Student: The target is a lysis protein from Enterobacterales: MLSPSVIATVSLAVAVIDRIFFQRKQVIILNIGDSTDRGRAMAFPVMFKNKVHPLKGALIEYWLRDTNNPTTVINGKARTLDISKKGVNEEYLLIDKKYLTSGAWELHVRVTHGNCRWNPLYRLFPVQSHRQKSYSIQVGDK

The starting design is an 85-residue minibinder: QSPEERAFERDGRDTPRSVLAHAPLRARLYREARRHGLYPEILPGYEPGEILFSFRDPEAARAFKAIYLPIGAEYEARERRRNGQ

How does it sit on the target?

Tutor: All structures and binding outcomes here are computed predictions, with no assay behind them. The binder's first strand pairs with a target strand, forming backbone hydrogen bonds from binder P16, S18 and L20 to target N75, V73 and T71, respectively. In the binder's first helix, F8 rests against the target around L94, while binder R17, R56 and P58 gather at target Y99. Each mutant is compared with the template, the best design so far.

Student: Binder L52, in the third strand, lies against target V73. What does L52->E do?

Tutor: The predicted effect is strongly negative. The mutant has no reliable placement on the target. Probably a carboxylate is a poor neighbour for valine, which shields it from water without offering a hydrogen bond.

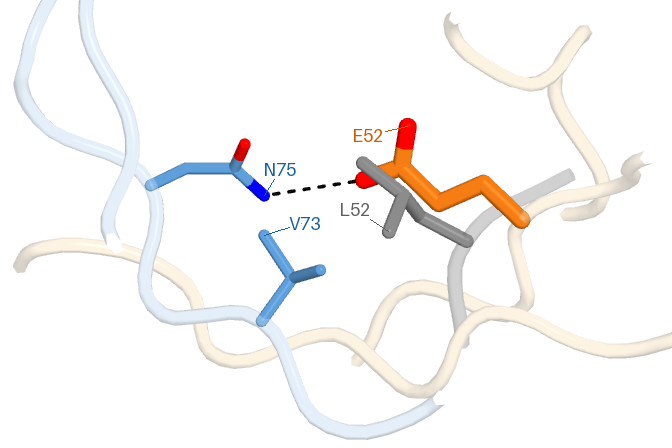
L52->E beside target V73 and N75, with the old side chain gray, the new one orange and target residues blue. Dashes in these pictures mark polar contacts in a single prediction; only those that persist from model to model count as bonds in the text.

Student: Binder Y46, in a loop, touches target W63 and hydrogen-bonds through its backbone to target R110. What about Y46->F?

Tutor: The predicted effect is neutral, so the template stays. Phenylalanine keeps those contacts and adds target V73, while binder P16 stops packing against target N75 and binder K65 loses its bond to target N69. The tyrosine hydroxyl seems dispensable.

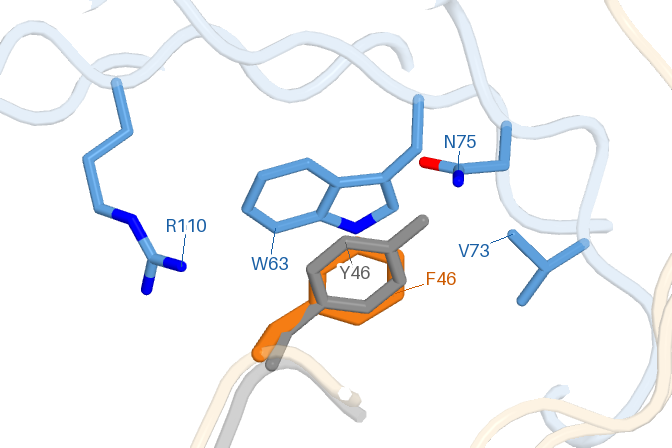
Y46->F with target W63, V73, N75 and R110.

Student: Binder E9, in the first helix, forms a salt bridge with target R40, and binder D14, in the following loop, forms one with target K77. What happens with E9->R and D14->E together?

Tutor: They have a large negative predicted effect, and no dependable binding arrangement emerges. Arginine may repel R40, and the longer glutamate may fit K77 less well, but this pair cannot tell us which matters.

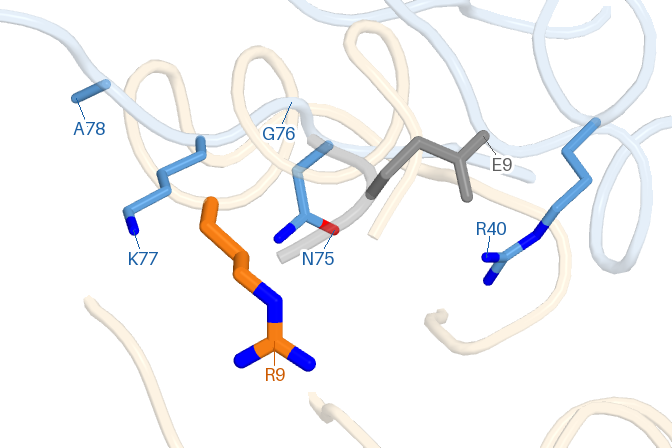
E9->R laid onto the template's pose, near target R40 and K77.

Student: Binder L20 both pairs with the backbone of target T71 and packs against that residue. How does L20->A fare?

Tutor: Its predicted effect is sharply negative, leaving the binder's position uncertain. Alanine can make the same backbone bonds, so the likely loss is side-chain bulk that supports this end of the strand pairing.

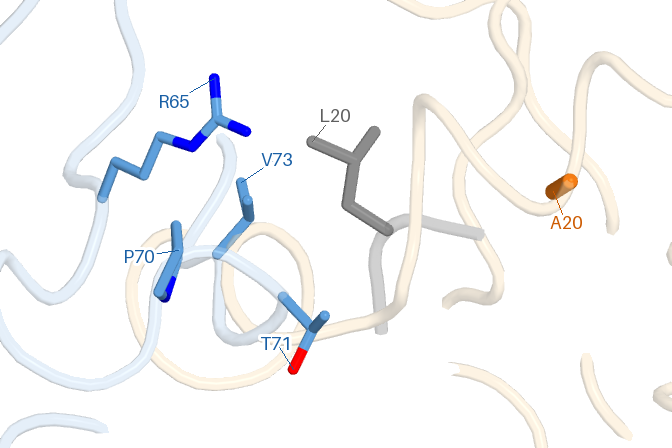
L20->A laid onto the template's pose, near target R65, P70, T71 and V73.

Student: Suppose L20->E, beside target T71, comes with Y46->P, beside target W63 and R110?

Tutor: The predicted effect is negative, and the complex is too uncertain to read contacts from. Either mutation could contribute. The setback is smaller than with alanine at position 20, so glutamate's longer side chain may partly stand in for leucine.

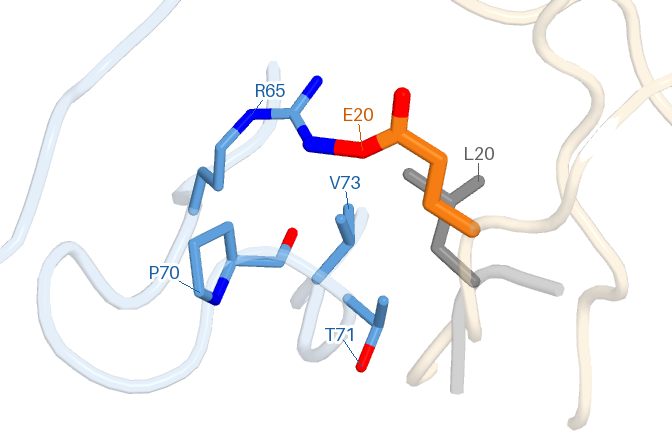
L20->E with target R65, P70, T71 and V73.

Student: And Y46->P alone, replacing the ring that meets target W63?

Tutor: That too is negative in the prediction, again without a trustworthy placement. Proline removes the aromatic ring and restricts the loop's backbone, and either could disturb this contact. It may be enough to explain the preceding double mutant.

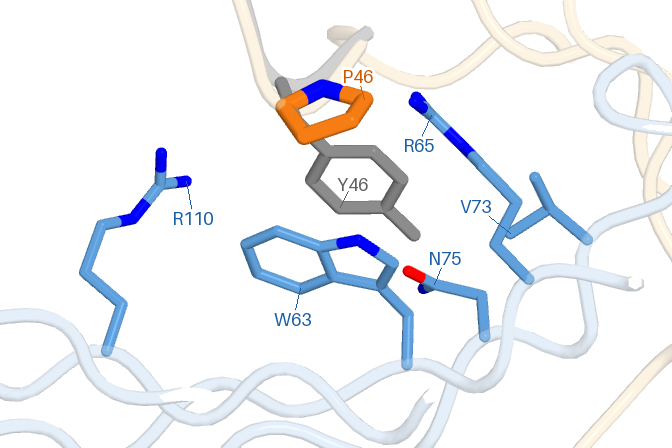
Y46->P with target W63, R65 and R110.

Student: Binder L43, in the second strand, only grazes target N75. What does L43->E do?

Tutor: The predicted effect is positive, and this mutant becomes the template. E43 hydrogen-bonds to N75, and binder Y46 now reaches target V73 and N75. In exchange, binder P16's packing and S18's hydrogen bond with N75 drop out, as does binder L52's contact with V73. A carboxylate can accept a hydrogen bond from asparagine's amide, which plausibly makes it a better partner than leucine.

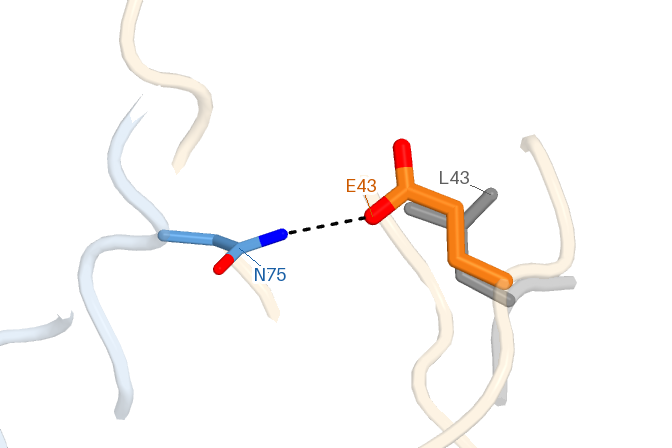
L43->E beside target N75.

Student: Binder P16, in the first strand, pairs backbone to backbone with target N75. What about P16->L?

Tutor: Here the predicted effect is large and positive, so L16 joins E43 in the template. The backbone bond to N75 persists. Neighbouring binder T15 trades its contact with target G76 for packing on target D96 and a backbone bond to target Y99. Binder E9 regains its starting salt bridge with target R40, while binder Y46 lets go of target V73 and N75. Proline lacks a backbone NH and fits strands poorly, so removing it probably lets this segment settle. Leucine itself shows no new packing on the target.

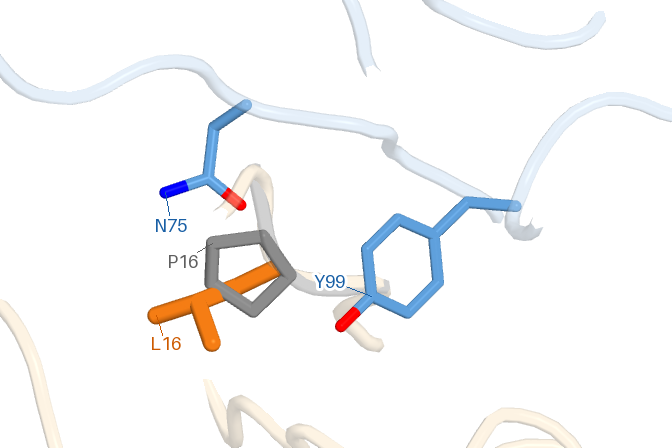
P16->L with target N75 and Y99.

Student: Binder E4, in the first helix, makes only glancing contact with target R38. What comes of E4->L?

Tutor: A negative predicted effect. Leucine packs against target R38, Y92 and L94, but the salt bridge from binder E9 to target R40 disappears. Added packing need not be a gain: an acidic helix face may suit these arginines better.

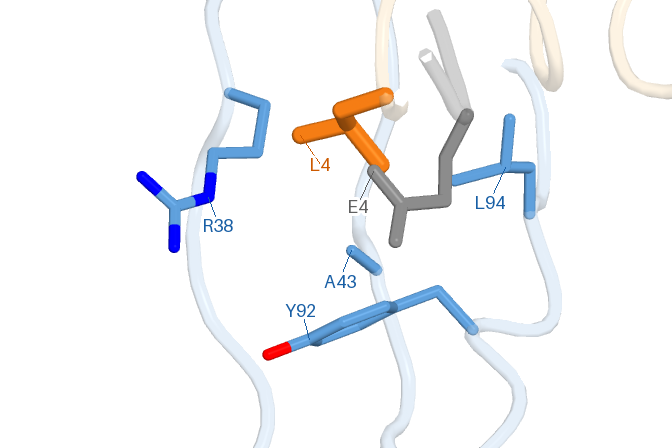
E4->L with target R38, A43, Y92 and L94.

Student: Binder T15 nestles against target I95, D96 and Y99, hydrogen-bonding to D96 and Y99. Binder S18 pairs with target V73 and, in this template, again bonds to target N75. What about T15->L with S18->Y?

Tutor: The predicted effect is heavily negative, with no credible docked arrangement. Both mutations replace small hydroxyl-bearing residues with bulky ones, so crowding and lost hydrogen bonds are plausible causes, though neither mutation can be singled out.

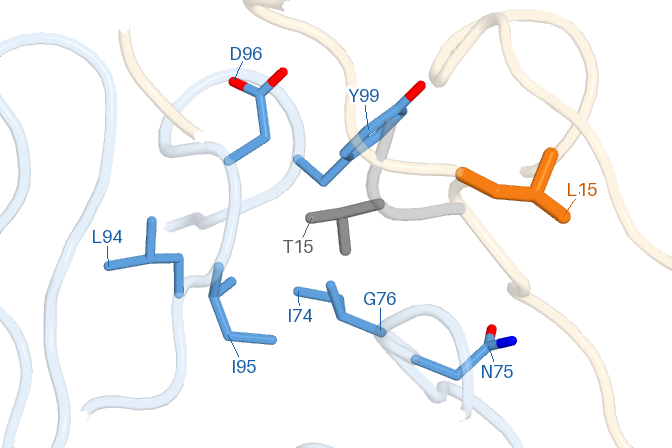
T15->L laid onto the template's pose, near target I95, D96 and Y99.

Student: What if E9->Q alone replaces the binder's salt-bridge partner for target R40?

Tutor: The effect is predicted to be negative. Q9 holds no lasting contact with the target, and binder Y46 takes over from L52 against target V73. Glutamine is close to glutamate in size but uncharged, which suggests that the charge is what helps here.

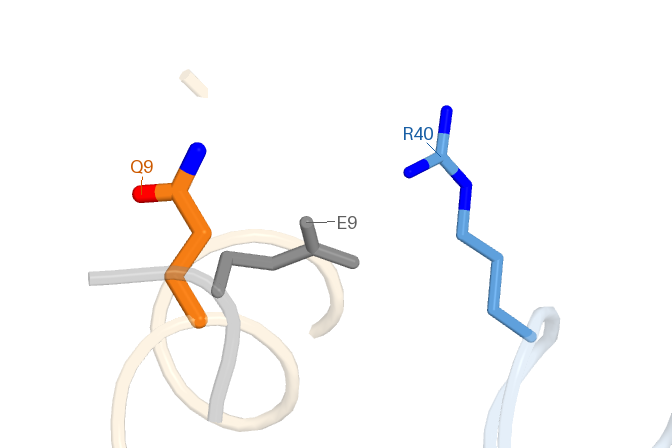
E9->Q beside target R40.

Student: Binder S18 and E43 both hydrogen-bond to target N75. How do S18->R and E43->D fare together?

Tutor: Their predicted effect is strongly negative, and the binder finds no well-defined position. Arginine may be too large within the strand pairing, or aspartate too short to reach N75. Both mutants that enlarge S18 fare badly, but each carries another mutation.

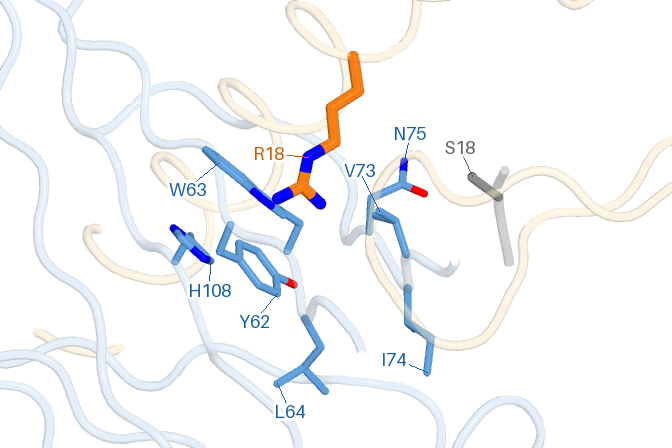
S18->R laid onto the template's pose, near target W63, V73 and N75.

Student: Binder L16 pairs with the backbone of target N75, and binder K65, in the third helix, hydrogen-bonds to target T72. What about L16->R with K65->H?

Tutor: The pair has a positive predicted effect, and both enter the template. R16 keeps the backbone bond, H65 bonds to target T71 instead of T72, and binder P58 regains contact with target K98. The credit cannot be divided. Still, position 16 accommodates both leucine and arginine, which fits the idea that its backbone matters most.

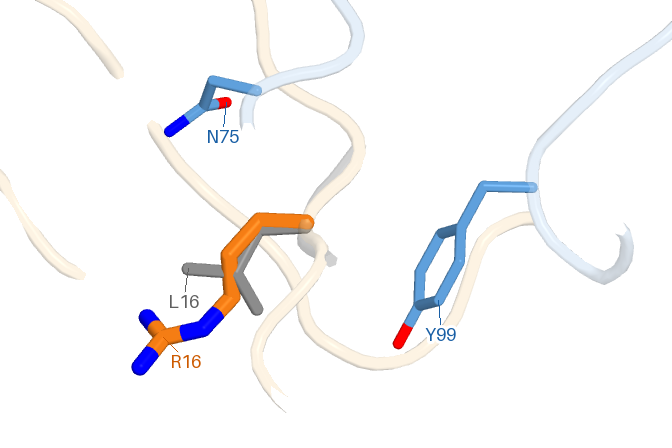
L16->R with target N75 and Y99.

Student: Binder T15 still sits against target I95, D96 and Y99. What does T15->S do?

Tutor: The prediction is essentially unchanged, and the template keeps threonine. Serine preserves the hydrogen bonds to D96 and Y99 and the packing on Y99, but no longer packs on I95 or D96. Binder F8 shifts from target D96 to L94. The hydroxyl appears more important than threonine's methyl group.

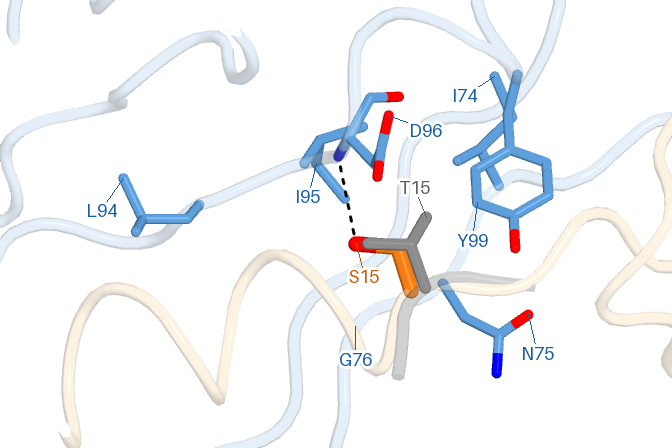
T15->S with target I95, D96 and Y99.

Student: Binder R56, in a loop, hydrogen-bonds through its backbone to target Y99. What follows from R56->L?

Tutor: A neutral predicted effect, so R56 stays. Leucine makes the same bond, presumably because a backbone contact asks little of the side chain.

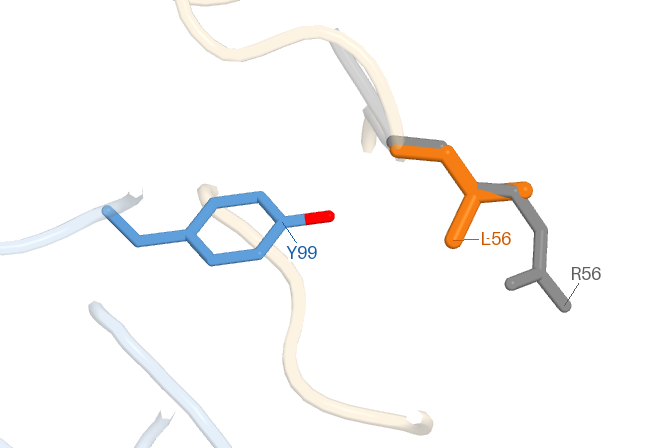
R56->L beside target Y99.

Student: Binder Y46 still rests on target W63, with its backbone bonded to target R110. What about Y46->G?

Tutor: The predicted effect is negative. Glycine keeps no stable contact with the target. Elsewhere, binder Y68 loses its packing on target T71, and binder R10 gains a backbone bond to target K77. With phenylalanine tolerated and both proline and glycine unfavourable, an aromatic ring against W63 probably anchors this loop.

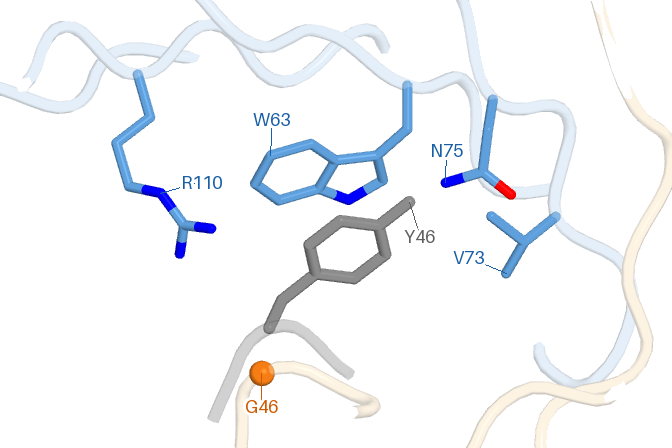
Y46->G with target W63, V73, N75 and R110.

Student: Which design comes out best overall?

Tutor: The template carrying L43->E, P16->R (by way of leucine) and K65->H. It is predicted to be far better than the start, with a confidently modelled interface. Its sequence is: QSPEERAFERDGRDTRRSVLAHAPLRARLYREARRHGLYPEIEPGYEPGEILFSFRDPEAARAFHAIYLPIGAEYEARERRRNGQ

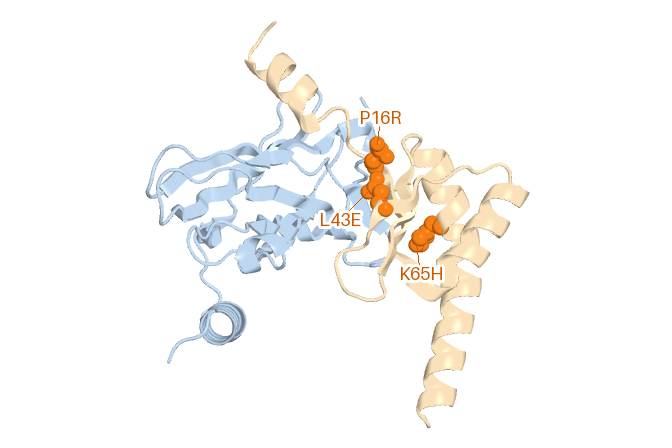
The whole final complex, with the target pale blue, the binder pale orange and side chains that differ from the start as orange spheres.

Student: So what does this target want from a binder?

Tutor: The predictions favor a strand paired with target T71, V73 and N75 through binder positions 20, 18 and 16. That means leucine rather than alanine at 20, probably a small residue such as serine at 18, and leucine or arginine rather than proline at 16.

Around that strand, they favor a small hydroxyl residue at 15 for target D96 and Y99, glutamate at 43 for target N75, an aromatic ring at 46 for target W63, and a hydrophobic residue at 52 for target V73. Histidine at 65 fits near target T71, though its own contribution is unknown.

Acidic binder residues seem to suit the target's basic patch. In the final model, E4 meets target R38, and D11 and D14 form salt bridges with target R79 and K77. Glutamate is also preferred to glutamine at 9, although its bridge to target R40 is absent from that model. The predictions argue against removing the charge at 4 or 9, putting glutamate at 52, losing the ring at 46 and, less certainly, adding bulk at 15 or 18.